User: The target is a DUF5655 domain-containing protein from Micrococcales: MVQATWDEFTAGFDERDLALIGAFRAAATALPDVTEHVHRTEVQYKVVRVFTSAYVKSHWLEVAVDLLREVEHPLLKQAFPTTKRVITHRFTLASPDQVSEIAELMREARDTVGPGTR

The starting nanobody, numbered sequentially along its chain, is: QVQLVESGGGLVQAGDSLTLSCAASGRTDDIAAIGWFRQHPGKEREFVASIKWLDGNTYYADSVKGRFTISRDDVKNMVYLQMNSLKPEDTAVYYCAASDGHGSSSDESYYDYWGQGTQVTVSS

Backbone model:
């Protein structure tokens, strides 16, 4: 498994990129019993399995949130099934403030998907 | 939690065929994809092939397209890598990996669980 440091992952990020990913990190690490898994191309959060992840592309924050249901949301870019039960939702965020708009979905993901499906 | 065991590696001659197997156990319902990676001596691990569990779609590195085929047995929770027309350049340790489904299936950060690897050696 290839892991990276936070500095390696954020290499080349400007101040806007850092603010975006930093807000996501704060929201994710505030959730109970999560572990942070940093890679060169993205950061992931898991309990037993990954339930949310993010990367920066073209100065926008791309966030994946796994749910056991399909939801609609103004920031939703797409949703697609990844397993028989899990639907991955991809959000595109333009500002750090928008992380709070998906924070409850991130908590739902942690609670319902993070422990692993039975 | 998800366990992967590779088998089927060995020593073969250029032009031969070989089939690698990957047995998945544990929370196999959580698996979104399984992939094969390989690591040449002194090199970084590189993508070989992947298969999405839900729809069966397959993806291949350019260096193996047309020679390698990935397939699955959903009932047995097995994934196979059929390697045809093997070349000395295919010599590597081959790793099976499984993913929860975040990211690109050709990127190793997509994969959360890894097997121990199996050696494939192709002599000229």
């Amino acid at each position: 498994m290839v892991q990276a440091t936070w500095d390696e992952f954020t290499a080349g990020f400007d101040e806007r990129d850092l603010a975006l990913i930093g807000a996501f990190r704060a929201a994710a690490t505030a959730l109970p019993d999560v572990t942070e898994h940093v890679h060169r191309t993205e950061v992931q959060y898991k309990v037993v399995r990954v339930f949310t992840s993010a990367y920066v592309k073209s100065h926008w924050l791309e966030v994946a949130v796994d749910l056991l249901r399909e939801v609609e949301h103004p920031l939703l870019k797409q949703a697609f099934p990844t397993t028989k039960r899990v639907i991955t939702h991809r959000f595109t965020l333009a500002s750090p403030d928008q992380v709070s708009e998906i924070a409850e979905l991130m908590r739902e993901a942690r609670d319902t998907v993070g422990p692993g499906t039975r | 939690q998800v366990q992967l065991v590779e088998s089927g590696g060995g020593l073969v001659q250029a032009g031969d065929s070989l089939t690698l197997s990957c047995a998945a156990s544990g929370r196999t319902d959580d698996i979104a994809a399984i992939g094969w990676f390989r690591q040449h001596p002194g090199k970084e691990r590189e993508f070989v092939a992947s298969i999405k569990w839900l729809d069966g779609n397959t993806y291949y590195a350019d260096s193996v397209k047309g020679r390698f085929t990935i397939s699955r047995d959903d009932v047995k929770n097995m994934v196979y890598l059929q390697m045809n027309s093997l070349k000395p350049e295919d010599t590597a340790v081959y790793y099976c990996a499984a993913s929860d489904g975040h990211g690109s299936s050709s990127d190793e950060s997509y994969y959360d669980y890894w097997g121990q690897g199996t050696q494939v050696t192709v002599s000229s």

Expert: Every structure and binding outcome here is computed, not measured.

User: The binder's CDR1 Asp30 lies against target Arg49, Gly116 and Thr117, hydrogen-bonding to the last. Does D30V gain or lose affinity?

Expert: It loses a great deal of predicted affinity. No reliable binding arrangement emerges, possibly because valine offers neither a side-chain hydrogen bond nor a charge to complement Arg49.

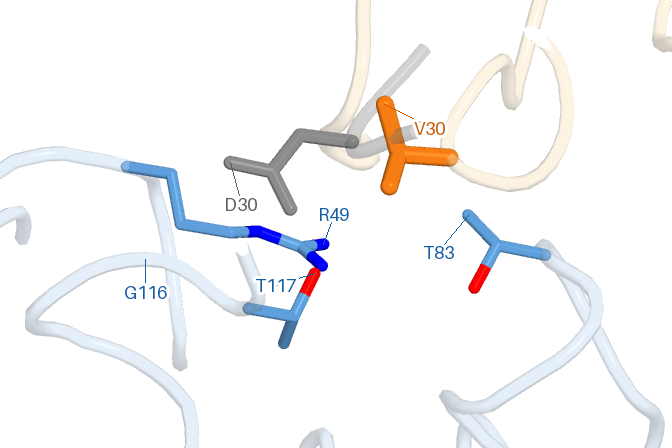
D30V near target Arg49, Gly116 and Thr117, with the old side chain gray, the new one orange and target residues blue. Dashes in these pictures mark polar contacts in a single prediction; the text goes by what most predictions agree on, which may be fewer bonds.

User: Ser109 in CDR3 rests against target His39. Does S109R undermine what the working design does well?

Expert: Yes, severely, in the prediction. The mutant's placement is uncertain, so contacts cannot explain why, though a long, positive side chain may fit poorly here.

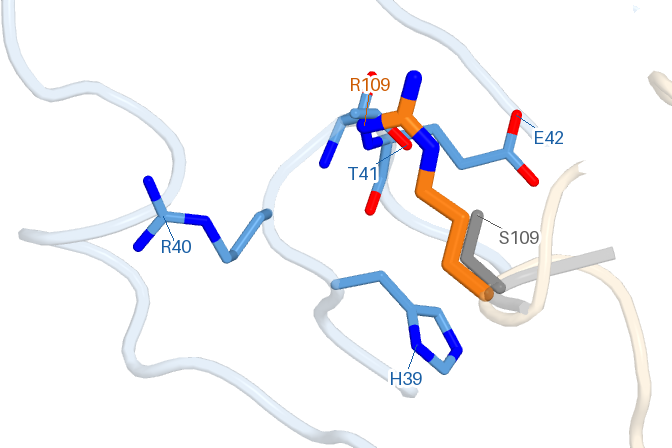
S109R, overlaid on the earlier pose, near target His39, Arg40 and Glu42.

User: CDR3's Tyr113 only grazes target Lys46, Val48 and Arg49. Does Y113K hold on as well?

Expert: Yes, about as well, as modelled. Lysine makes no lasting target contact, suggesting the ring contributes little. The working design keeps tyrosine.

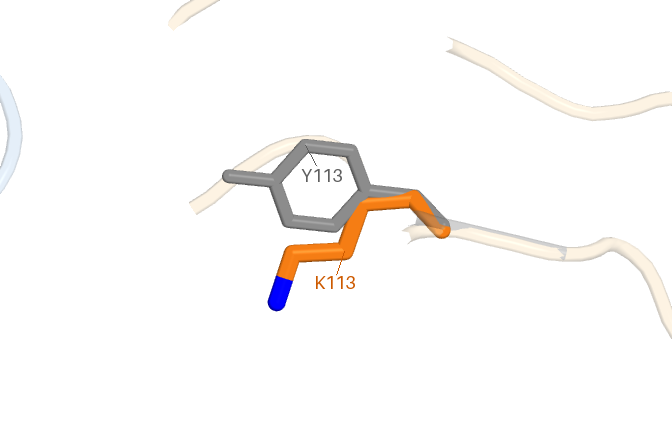
Y113K, with the old binder overlaid on the new pose and no target residue close enough to draw.

User: Leu54 in CDR2 sits against target Pro81, Thr83 and Lys84. Is L54I a stronger binder or a weaker one?

Expert: A stronger one, by prediction, and it becomes the working design. Ile54 meets Pro81, Thr82 and Thr83. It is similarly hydrophobic but branches nearer the backbone, which probably suits this stretch.

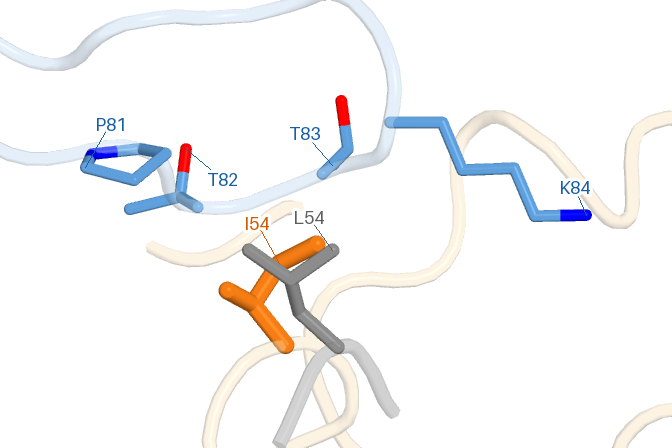
L54I beside target Pro81, Thr82, Thr83 and Lys84.

User: Binder Asp30 now forms a salt bridge with target Arg85 and contacts Gly116 and Thr117, while CDR1's Ala32 brushes target Thr82 and Thr83. Could D30Y with A32K cost some grip?

Expert: No, the predicted grip stays about the same, and neither swap is kept. Tyr30 lies against target Val48, Arg49 and Gly116 and hydrogen-bonds to Thr117's backbone. Lys32 touches Thr82 and pairs with target Asp66. These gains may offset the salt bridges lost by binder Asp30 and Asp29.

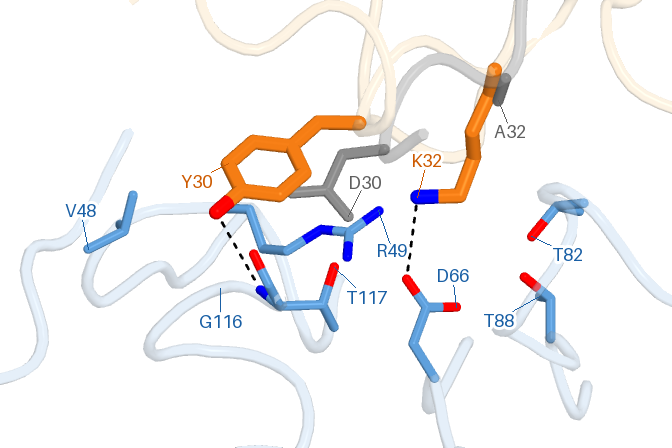
D30Y and A32K among target Val48, Arg49, Asp66, Thr82 and Thr117.

User: Asp29 in CDR1 makes a salt bridge with target Lys84. Does D29E gain or lose affinity?

Expert: It loses predicted affinity. Glu29 drops the bridge and merely skims target Thr83 and Thr117. The charge is unchanged, so the extra carbon probably misplaces it.

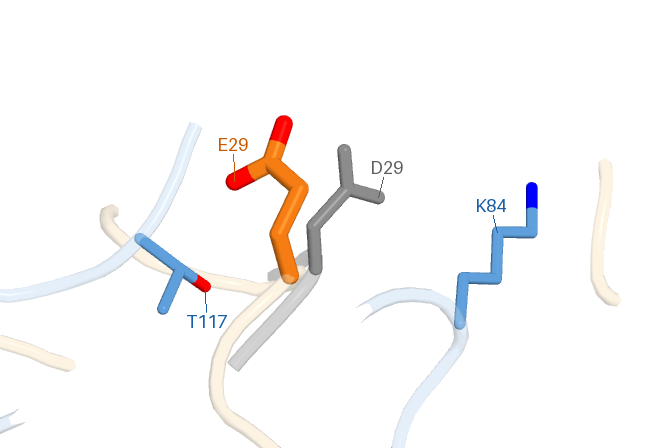
D29E near target Lys84 and Thr117.

User: CDR3's Tyr111 has only a glancing contact with target Met1. Does Y111D undermine the working design?

Expert: Yes, predicted binding is far worse, with no dependable placement on the target. That faint contact doesn't explain it; the ring may help support CDR3's shape.

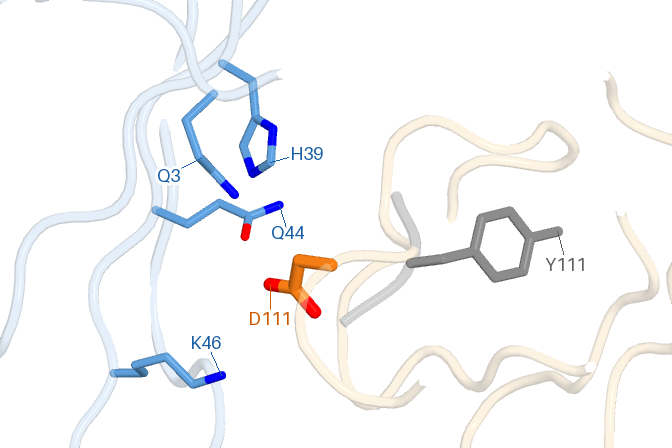
Y111D with target Gln3, His39, Gln44 and Lys46.

User: CDR1's Arg27 touches target Thr117, and CDR3's Asp100 lies against target Arg49, hydrogen-bonding to it through its own backbone. With R27V and D100Y, does the binder hold on as well?

Expert: Yes, just about as well in the model, and neither is kept. Val27 and Tyr100 preserve those contacts, which apparently need neither original charge. A backbone bond can survive a change of side chain.

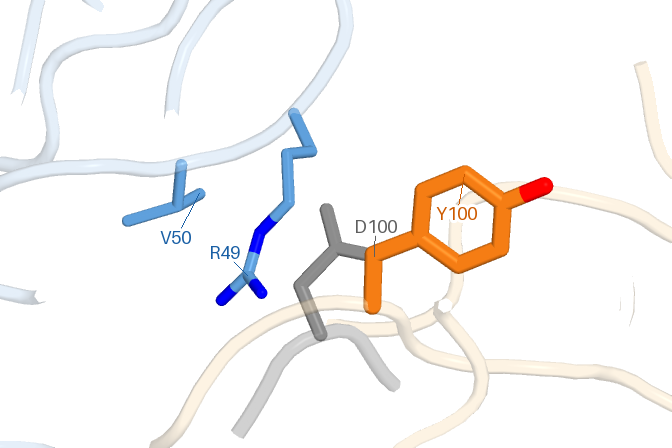
D100Y beside target Arg49 and Val50.

User: Asp55 in CDR2 has no consistent contact with the target. Is D55L stronger or weaker?

Expert: Stronger, the prediction says, and Leu55 joins the working design. It settles against target Phe80 and Pro81, nonpolar surface that a greasy side chain can probably cover more comfortably than a carboxylate.

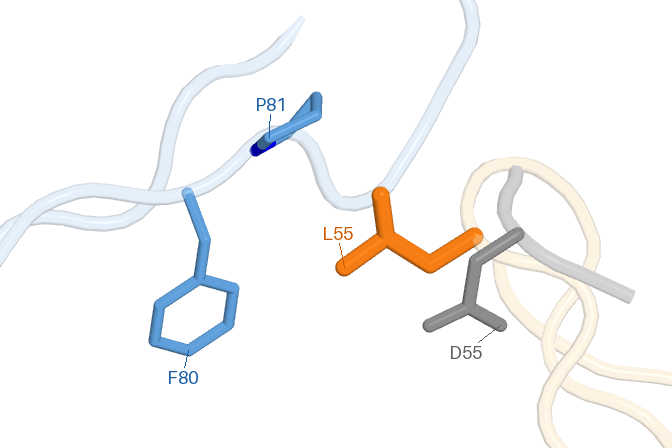
D55L beside target Phe80 and Pro81.

User: Binder Arg27 hydrogen-bonds to target Thr117's backbone, and binder Ser109 to target His39. Could R27T with S109Y cost some grip?

Expert: No, the modelled grip tightens, and both swaps carry forward. Thr27 makes no regular contact, while Tyr109 lies against His39 and target Glu42, hydrogen-bonding to Glu42 in place of binder Tyr110. Binder Asp30 also gains a salt bridge with target Arg49. The ring plausibly helps, but neither swap is tested alone.

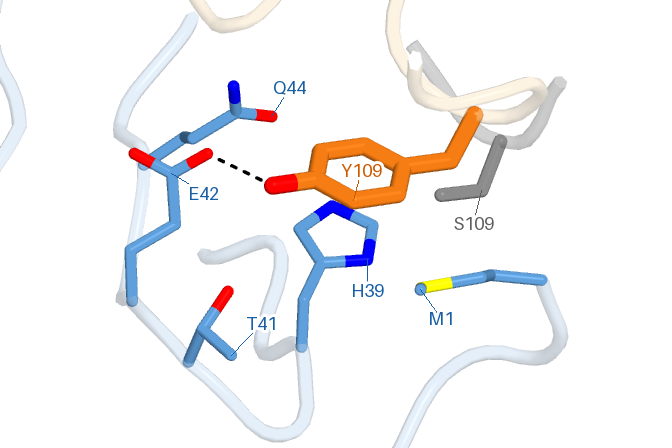
S109Y near target His39, Thr41, Glu42 and Gln44.

User: Binder Asp29 pairs with target Lys84, and CDR1's Ile31 lightly touches target Thr82 and Thr83. Does D29S with I31P gain or lose affinity?

Expert: It loses heavily in predicted affinity. Ser29 has no stable contact, Pro31 remains marginal, and binder Asp30 loses its bridge to target Arg49 and hydrogen bond to Thr117. The missing charge, proline's constraint on the loop, or both could be responsible.

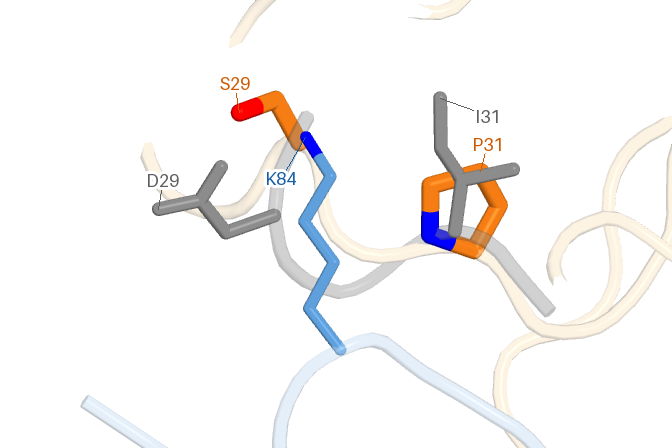
D29S and I31P with target Lys84.

User: Binder Ile54 lies along target Pro81, Thr82, Thr83 and Lys84. Does I54Y undermine that?

Expert: Yes, computed binding falls sharply. Tyr54 keeps the others but misses Thr82, which binder Ala32 also loses, and the bridge from binder Asp30 to target Arg49 disappears. The ring may be too bulky for the neighbouring loops to seat properly.

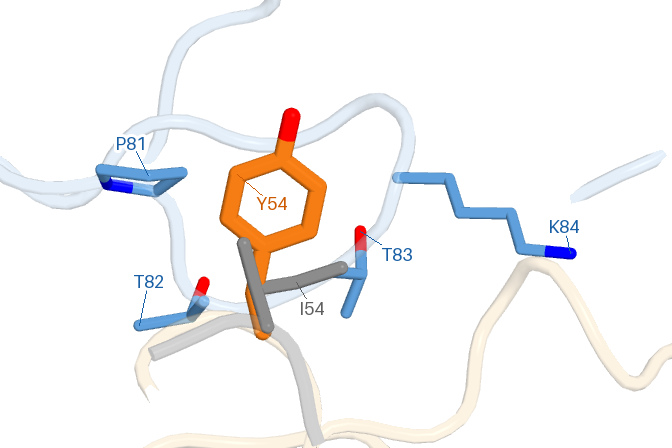
I54Y beside target Pro81, Thr82, Thr83 and Lys84.

User: Binder Leu55 rests on target Pro81. Does L55A hold on as well?

Expert: No, it is predicted to hold on less well. Ala55 makes no persistent contact, and binder Asp30 loses its bridge to target Arg49. Leucine's advantage over aspartate therefore seems to involve reaching the target, beyond simply removing a charge.

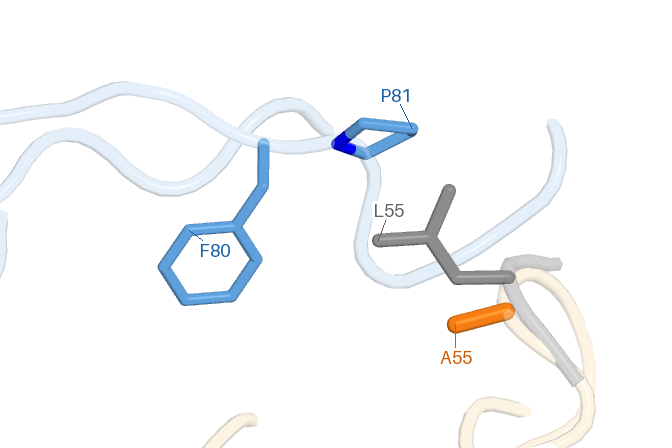
L55A near target Phe80 and Pro81.

User: Back to binder Asp29 and its salt bridge with target Lys84: is D29R stronger or weaker?

Expert: Much weaker, as predicted. Arg29 hydrogen-bonds to the backbone of target Arg118, but gives up the bridge and sits near target Arg85. Attraction has likely turned into repulsion.

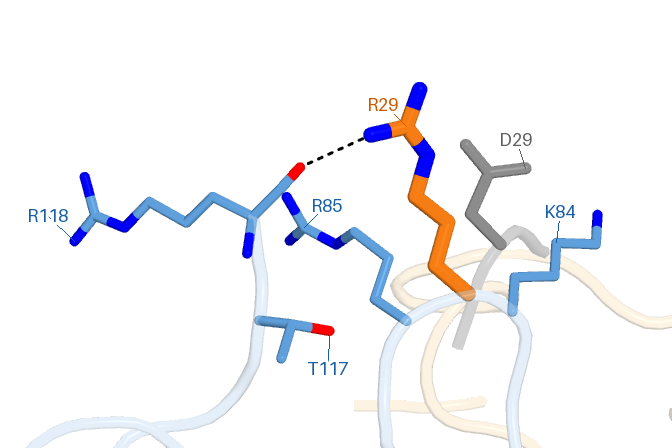
D29R among target Lys84, Arg85, Thr117 and Arg118.

User: Binder Thr27 has no regular partner, while binder Leu55 touches target Pro81. Could T27R with L55N cost some grip?

Expert: Yes, the predicted grip loosens greatly. Arg27 regains its bond to target Thr117's backbone and touches Arg118, but Asn55 finds no lasting contact, and binder Tyr109 loses target His39 and its bond to Glu42. Losing leucine probably contributes, as with alanine, though the reversion may matter too.

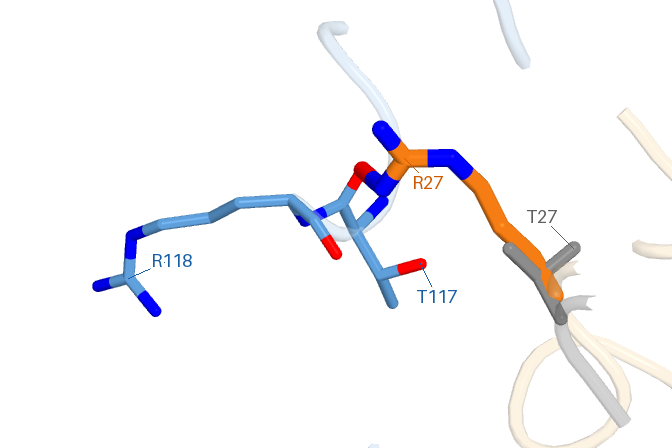
T27R near target Thr117 and Arg118.

User: Binder Asp30 bridges target Arg49 and Arg85 and hydrogen-bonds to Thr117; binder Tyr109 engages target His39 and Glu42. Does D30L with Y109S gain or lose affinity?

Expert: It loses affinity in the prediction. Leu30 only touches Thr117, and binder Asp29 loses its bridge to target Lys84. Ser109 touches target Val2 and hydrogen-bonds to His39, while binder Tyr110 takes back Glu42. The lost salt bridges are a likely cause, but the swaps' effects cannot be separated.

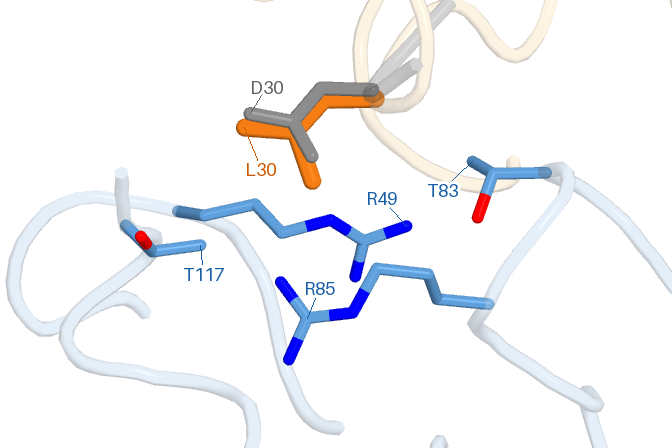
D30L among target Arg49, Arg85 and Thr117.

User: Which design comes out best?

Expert: The one carrying R27T, L54I, D55L and S109Y, which is predicted to bind far better than the start: QVQLVESGGGLVQAGDSLTLSCAASGTTDDIAAIGWFRQHPGKEREFVASIKWILGNTYYADSVKGRFTISRDDVKNMVYLQMNSLKPEDTAVYYCAASDGHGSSSDEYYYDYWGQGTQVTVSS

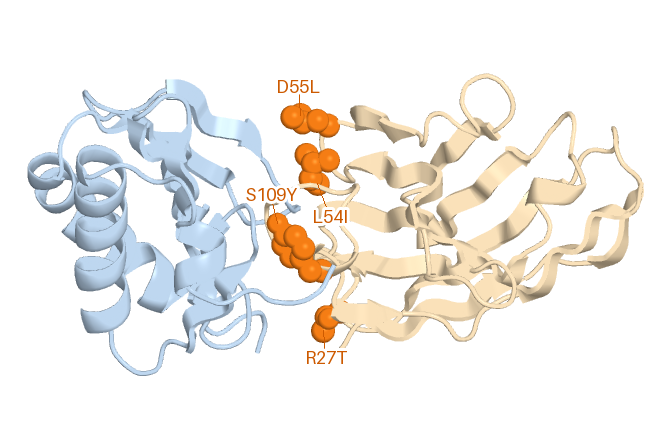
The final complex, with the target pale blue, the binder pale orange and side chains that differ from the start as orange spheres.

User: What does this target want from a binder?

Expert: The predictions favor short acidic side chains in CDR1: Asp29 for target Lys84, and Asp30 for target Arg49, Arg85 and Thr117. Tyrosine at 30 keeps pace alongside Lys32, so that aspartate has an alternative. In CDR2 they favor aliphatic side chains, with Ile54 along target Pro81 to Lys84 and Leu55 on Pro81.

In CDR3, they favor Tyr109 against target His39 and Glu42, at least together with Thr27. Binder His102 nestles among target Val50, Thr52, Ala64 and Thr88 and hydrogen-bonds to Ser53 and Asp66, and binder Asp112 pairs with target Lys46, though neither is varied. Binder position 100 meets target Arg49 partly through its backbone and, like 113, appears tolerant.

On the binder, the predictions argue against a longer or positive residue at 29, valine and probably leucine at 30, tyrosine at 54, small or polar residues at 55, arginine at 109 and aspartate at 111, even though Tyr111 scarcely meets the target.